Q: The target is a DUF4286 domain-containing protein from Bacteroidota: MILYNVTVNIDMMVEEEWINWMKATHIPNVMATGLFTDNKFYKLLHESEDGGVNYSVQYFAEDIQKIHDYQENHAPALQEEVREKFEGRFVTFRSVLELVP

The starting design is a 94-residue minibinder: NGKEPNIIKTSDGRTYYFLDVYFGHPDEGVSLFLDEDATLEELEEAYEEVKEAIERVRKRYPEEKMTSFKKEEFARMLGFLEVLEELIEEKKKQ

Folding the sequences together gives this model.
Amino acid sequence: MILYNVTVNIDMMVEEEWINWMKATHIPNVMATGLFTDNKFYKLLHESEDGGVNYSVQYFAEDIQKIHDYQENHAPALQEEVREKFEGRFVTFRSVLELVP
Amino acid sequence: NGKEPNIIKTSDGRTYYFLDVYFGHPDEGVSLFLDEDATLEELEEAYEEVKEAIERVRKRYPEEKMTSFKKEEFARMLGFLEVLEELIEEKKKQ
């Protein structure tokens, strides 16, 4: 089991709009690729000293080849979808984790 | 060390090199996923892409203007550049 984690620092002025859009549009579009088996969406409870608000958007996959497929065939369009709406309002990085049984 | 988050080893023993960051502008972001079979040309192209992104981030965000989040992401970019340099050197020895 692989976790594809997206860490997002979002401008607090657009936080509510971004959460609603993520739940209604973006996360469903990512899940519709068929590459991920589940999603979890968490707010980081640690207070940010640097402004913005931190979130973890987690996508679970059966293996690393699903992440490779996503990056090659789907990620450009889906990441552009977020930029079209929220450019300049967020910073992200992505990380890949493997479940330790 | 900024290199370790960029190097992925799966339990089947394969290695991957991963960087996916966005700084608020498309020219400042990088999205790269390479495996251990990447060619010298692919590694050199990735190196130039990361180097150019680093230069644009430095120009737009002087160190005093970076949040902690941006500093962490910038460190990941710098670490990935070092990983690529090492891989390129290894490929040239083959």

How does it sit?

A: Binder strand 2 pairs with the target's sheet through backbone hydrogen bonds to target T92 and R94. Binder Y16 and F33 rest against the target helix carrying I64, while binder helix 2 covers target V91 and F93. All structures and binding effects here are computed predictions, not laboratory measurements.

Q: What does the binder mutation R14K do in the first round?

A: It ranks about the same, so the starting design remains the parent sequence, the best so far. Neither positive side chain at this strand 2 position holds a target contact.

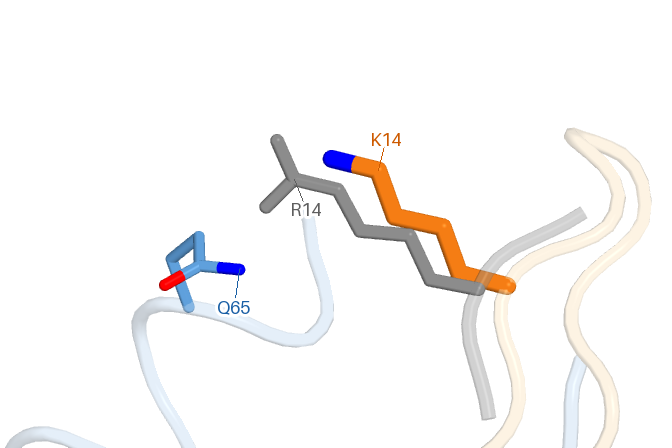
R14K is shown near target Q65, with the old side chain gray, the new one orange and the target blue. Here and below, any dashes link polar atoms that lie close in one sampled model; the discussion ignores those that don't recur across predictions.

Q: And F23M, in the loop after strand 2?

A: The ranking hardly moves, and F23 stays. Phenylalanine only grazes target F90 and V91, and methionine only grazes the latter.

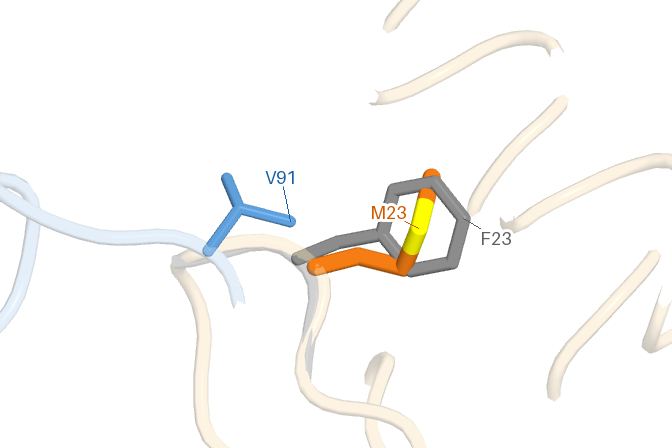
F23M is shown beside target V91.

Q: What about E36D?

A: It is comparable by the score and is not kept. This loop residue has no lasting target contact with either acidic side chain.

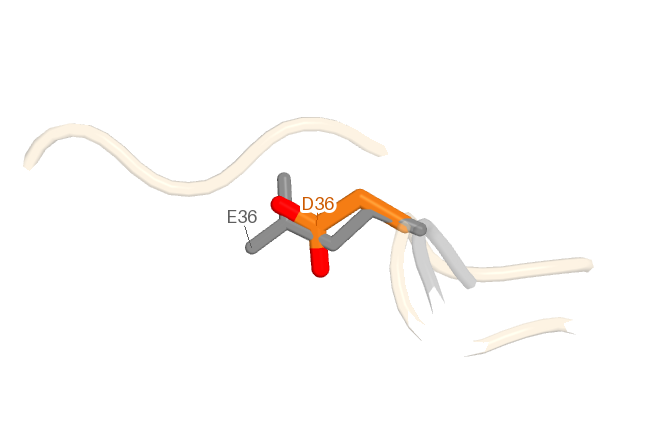
E36D has no target residue close enough to draw.

Q: How does E73V fare in helix 2?

A: It ranks far higher and becomes the parent sequence. Glutamate lies against target F93, whereas valine touches both target V91 and F93, and binder E72 now reaches that ring too. A compact nonpolar side chain probably suits this hydrophobic patch better than a charge, which is costly to shield from water.

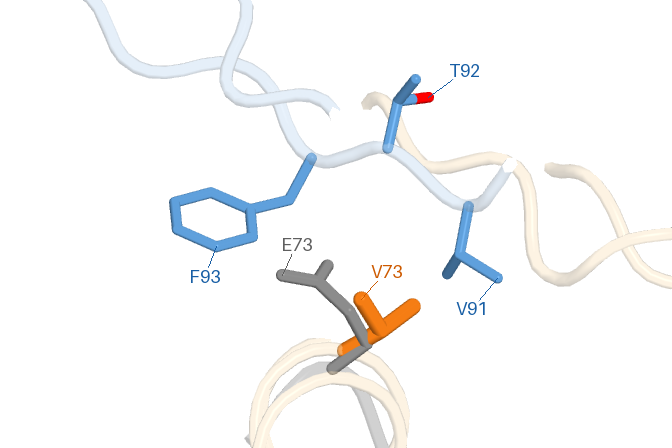
E73V is shown with target V91, T92 and F93.

Q: And V73F at the same position?

A: That is a poorer predicted binder, so valine stays. Phenylalanine still meets target V91 and F93, but binder F69 loses both, and binder D20 loses a hydrogen bond to target Y4. The larger ring may crowd its neighbor off the patch.

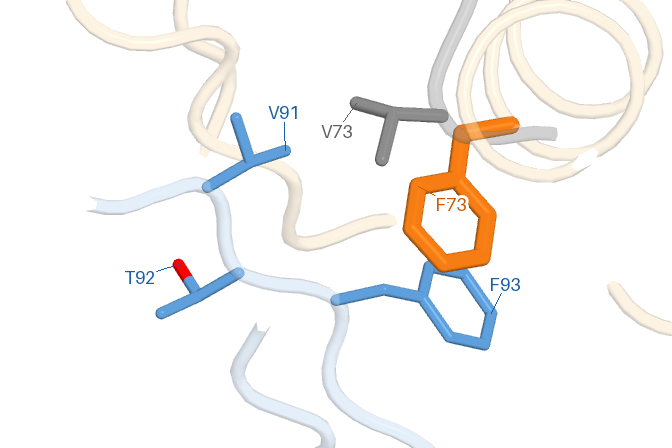
V73F appears with target V91, T92 and F93.

Q: What comes of D20S in strand 2?

A: It is superior by the score and is carried forward. Aspartate forms a salt bridge with target R94 and hydrogen bonds to target Y4 and Q71. Serine trades these for a hydrogen bond to that arginine, keeping the backbone pairing and packing, while binder F18 gains contact with target Q71. A small neutral group may be easier to bury here.

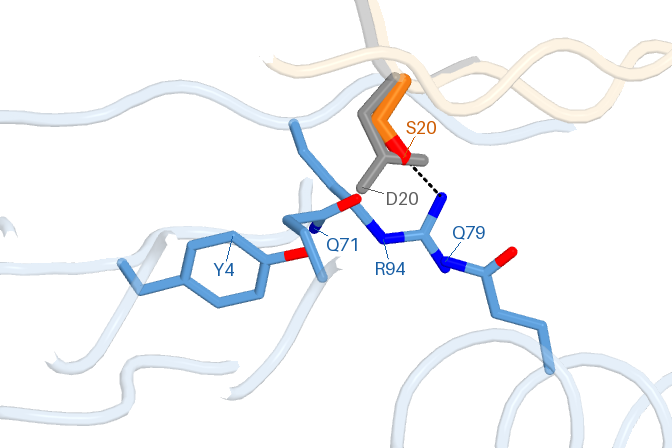
D20S is shown among target Y4, Q71, Q79 and R94.

Q: What does F23M do on this parent sequence?

A: Again it ranks about level and is set aside. Methionine just brushes target V91, and binder Y22 loses a backbone hydrogen bond to target T92 at no evident cost.

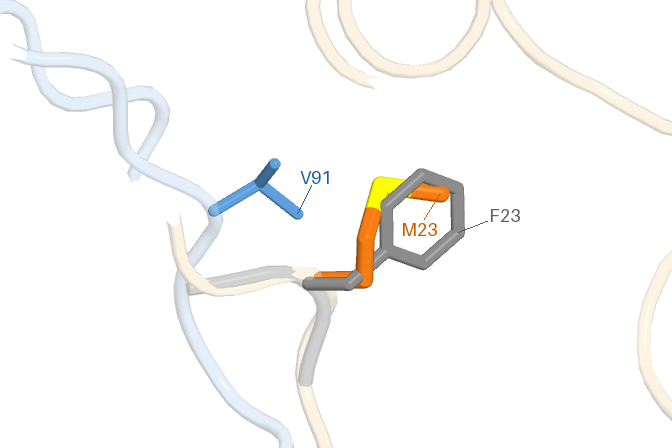
F23M appears next to target V91.

Q: And R60K in helix 1?

A: Predicted binding is essentially unchanged, so R60 remains. Neither residue engages the target steadily, though a hydrogen bond appears between binder Y16 and target Q65.

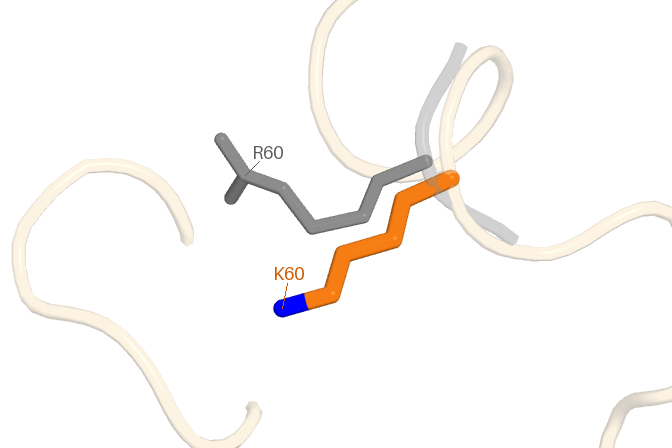
R60K is shown with no target residue in range.

Q: What happens with T10L and E63I together?

A: The pair gives a better predicted binder and the new parent sequence. In strand 1, threonine at this stage only skims target E98, while leucine settles against target I64. Loop position 63 has no steady contact either way, and binder E72 regains target F93, a contact lost with D20S. The added nonpolar packing may help, but neither mutation can be credited alone.

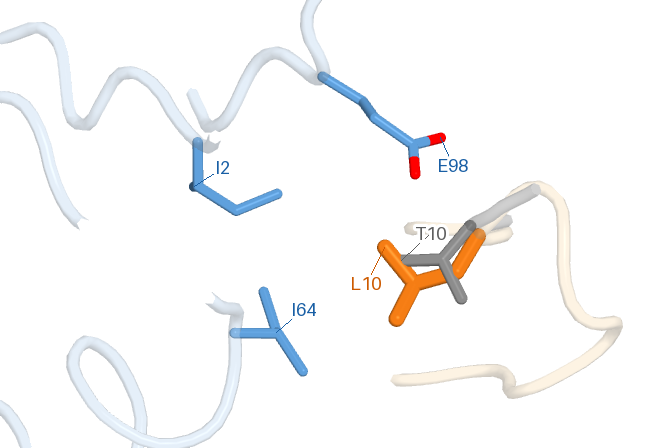
T10L is shown with target I2, I64 and E98.

Q: How about Y16N with F18V, both in strand 2?

A: This ranks lower and is dropped. Tyrosine's packing against target I64 and hydrogen bond to target Q65 give way to a hydrogen bond to target H68. Valine loses phenylalanine's contacts with target Q71, R94 and V96, and binder S20 loses a hydrogen bond to target R94. Reduced aromatic coverage is a likely cause, though the two effects cannot be separated.

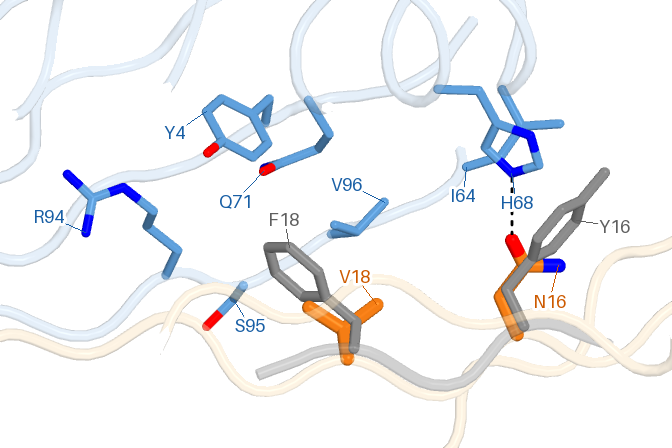
Y16N and F18V appear with target residues including I64, H68, Q71, R94 and V96.

Q: And Y22S, further along that strand?

A: It ranks higher and joins the parent sequence. Serine gives up tyrosine's packing against target R83 and F90 and its hydrogen bond to target G88, but keeps the backbone bonds to target T92. Binder F23 now rests on target V91, and binder H25 on target G88. Removing the ring may let the following loop settle closer.

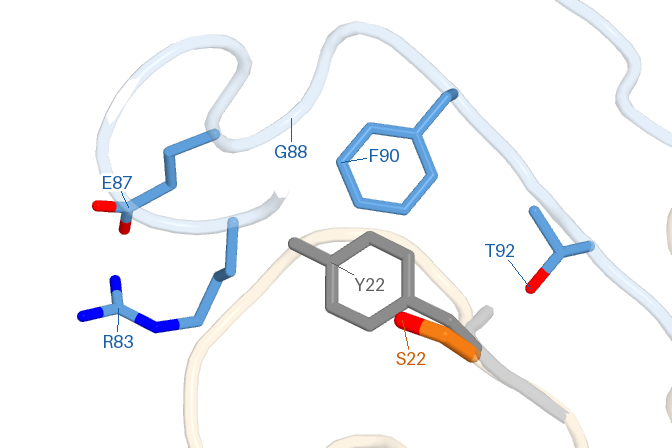
Y22S is shown with target R83, E87, G88, F90 and T92.

Q: What does F69D do in helix 2?

A: It is inferior by the score, so F69 stays. The ring spans target T7, N9, N54, V91 and F93. Aspartate hydrogen-bonds to target N9, S48 and N54 but leaves the hydrophobic patch, and the new polar bonds apparently do not compensate.

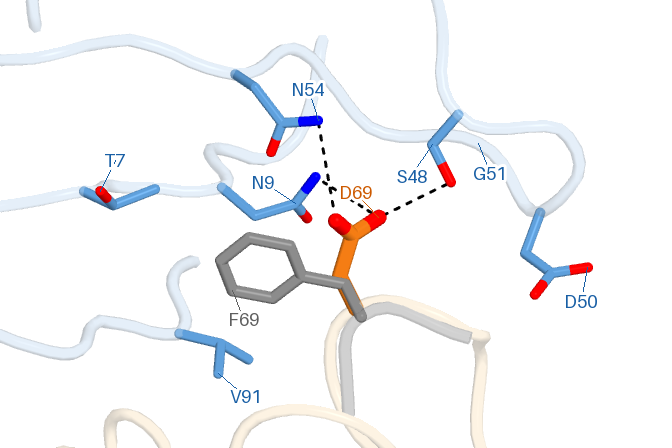
F69D appears with target residues including T7, N9, S48, N54 and V91.

Q: What about the round combining F18L and S22Y?

A: The result is a poorer predicted binder, and neither is kept. Leucine touches target R94 and S95, losing the ring's reach to target Y4, Q71 and V96. Tyrosine recovers its old contacts, while binder F23 and H25 lose their new ones. Undoing the favorable Y22S probably contributes; leucine's share is unknown.

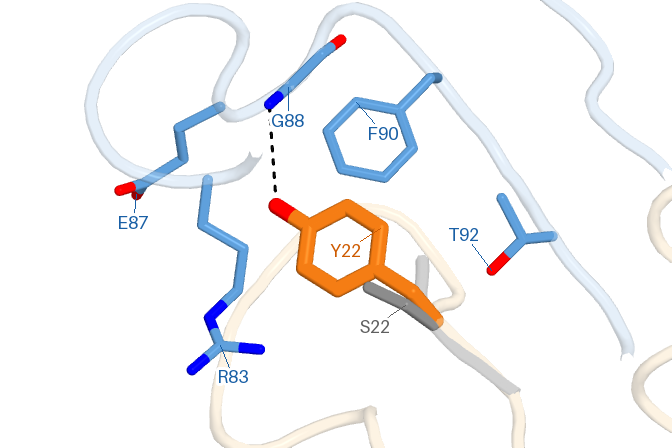
S22Y is shown with target R83, E87, G88, F90 and T92.

Q: And E72D in helix 2?

A: It roughly ties with the parent sequence, which stands. Glutamate by now only brushes target F93, so the shorter aspartate, with no steady contact, gives up little.

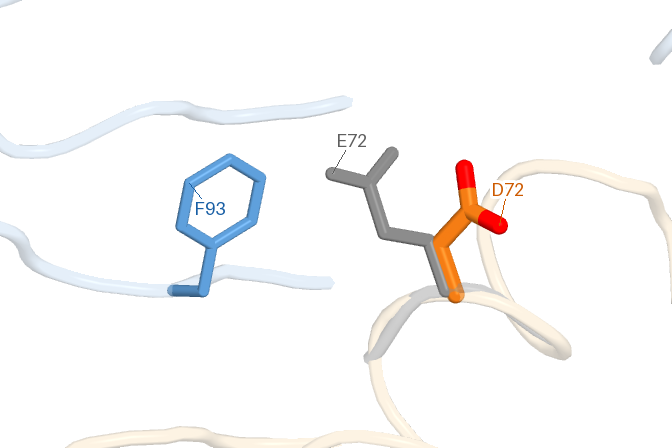
E72D is shown near target F93.

Q: How does L10N compare?

A: It is about equal by the score, and leucine is retained. Asparagine also lies against target I64, which suggests that this position does not require a hydrophobic side chain.

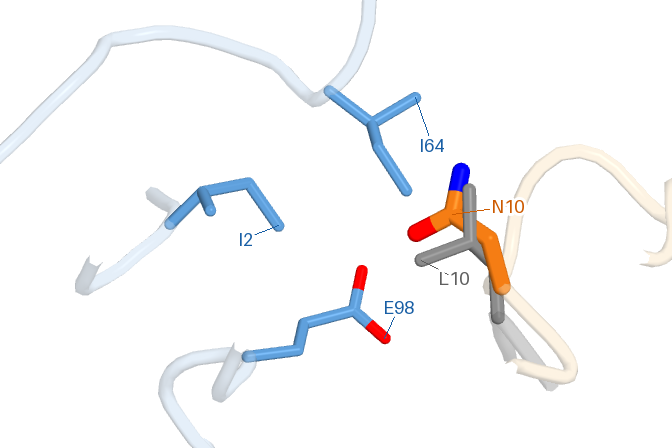
L10N appears with target I2, I64 and E98.

Q: What follows from F23G?

A: The design ranks lower, so F23 remains. Glycine loses the packing against target V91 and only skims target F90. Despite new hydrogen bonds nearby, binder H25 and P26 slip off target G88 and E87, respectively. Since methionine is tolerated in earlier parent sequences, the loop may need a sizable side chain or less flexibility than glycine allows.

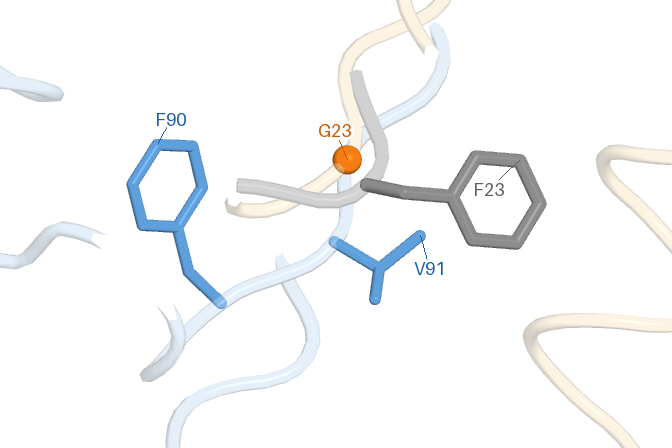
F23G is shown beside target F90 and V91.

Q: What about F69R?

A: It makes a poorer predicted binder and is discarded. Arginine lies against target N9 and F93 and hydrogen-bonds to target N54, but loses target T7 and V91. A flexible, charged chain seems to fill this site less well than a flat ring.

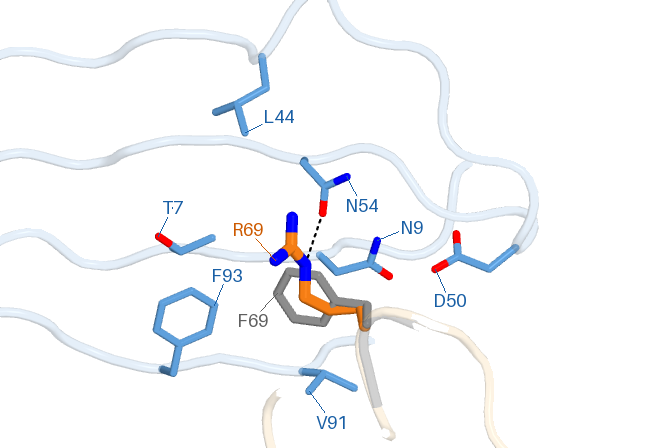
F69R appears with target residues including T7, N9, N54, V91 and F93.

Q: And F69T?

A: Threonine is inferior by the score too, leaving F69 in place. It keeps contact with target N9 and V91 but misses target T7, N54 and F93. Since it is neutral, lost coverage is a likelier common explanation than charge for the replacements at this position.

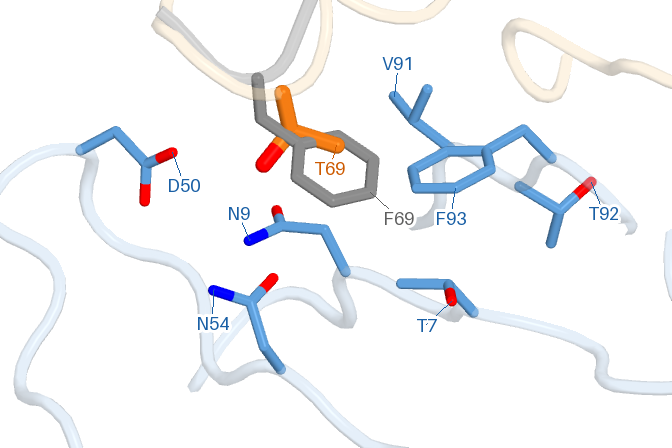
F69T is shown with target residues including T7, N9, N54, V91 and F93.

Q: What does P26L do in the loop after strand 2?

A: It ranks lower and is not adopted. Proline nestles against target R83 and E87, whereas leucine only grazes these and target E80. Binder F23 also loses target V91, so proline's rigid ring may help shape the loop.

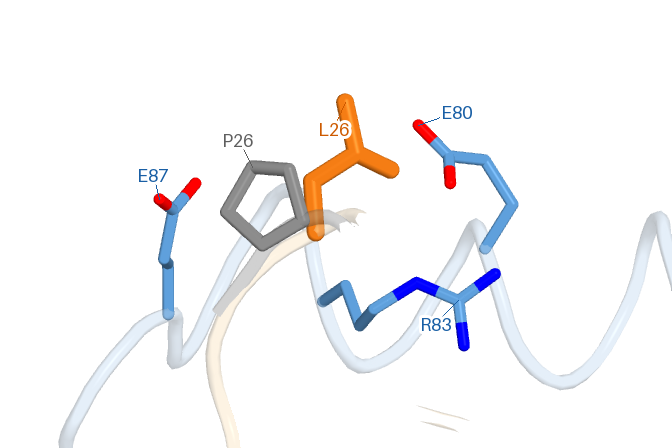
P26L is shown with target E80, R83 and E87.

Q: Which design is best overall?

A: The one carrying T10L, D20S, Y22S, E63I and E73V. It ranks far higher than the start, and its interface is predicted with confidence.

Its sequence is: NGKEPNIIKLSDGRTYYFLSVSFGHPDEGVSLFLDEDATLEELEEAYEEVKEAIERVRKRYPIEKMTSFKKEVFARMLGFLEVLEELIEEKKKQ

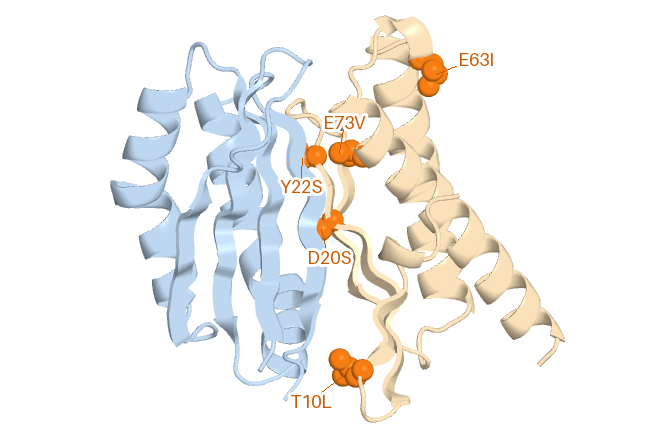
The final complex has the target in pale blue and the binder in pale orange, with side chains that differ from the start as orange spheres.

Q: So what does this target want from a binder?

A: The predictions favor a strand paired with the backbone of target T92 and R94, with small, neutral serines at binder positions 20 and 22. Over target V91 and F93, they favor a broad aromatic ring at binder 69 beside a compact nonpolar residue at 73, the site of the largest gain. They also support keeping the binder's aromatic Y16 and F18, though these are changed only in double mutations, and a loop with a substantial side chain at 23 and proline at 26.

On the binder, they disfavor charged or small polar residues at 69, glutamate or a bulky ring at 73, aspartate at 20, tyrosine at 22 and glycine at 23. A residue's own contacts are an incomplete guide: at positions 22 and 73, the smaller side chain appears to leave its neighbors room to reach the target.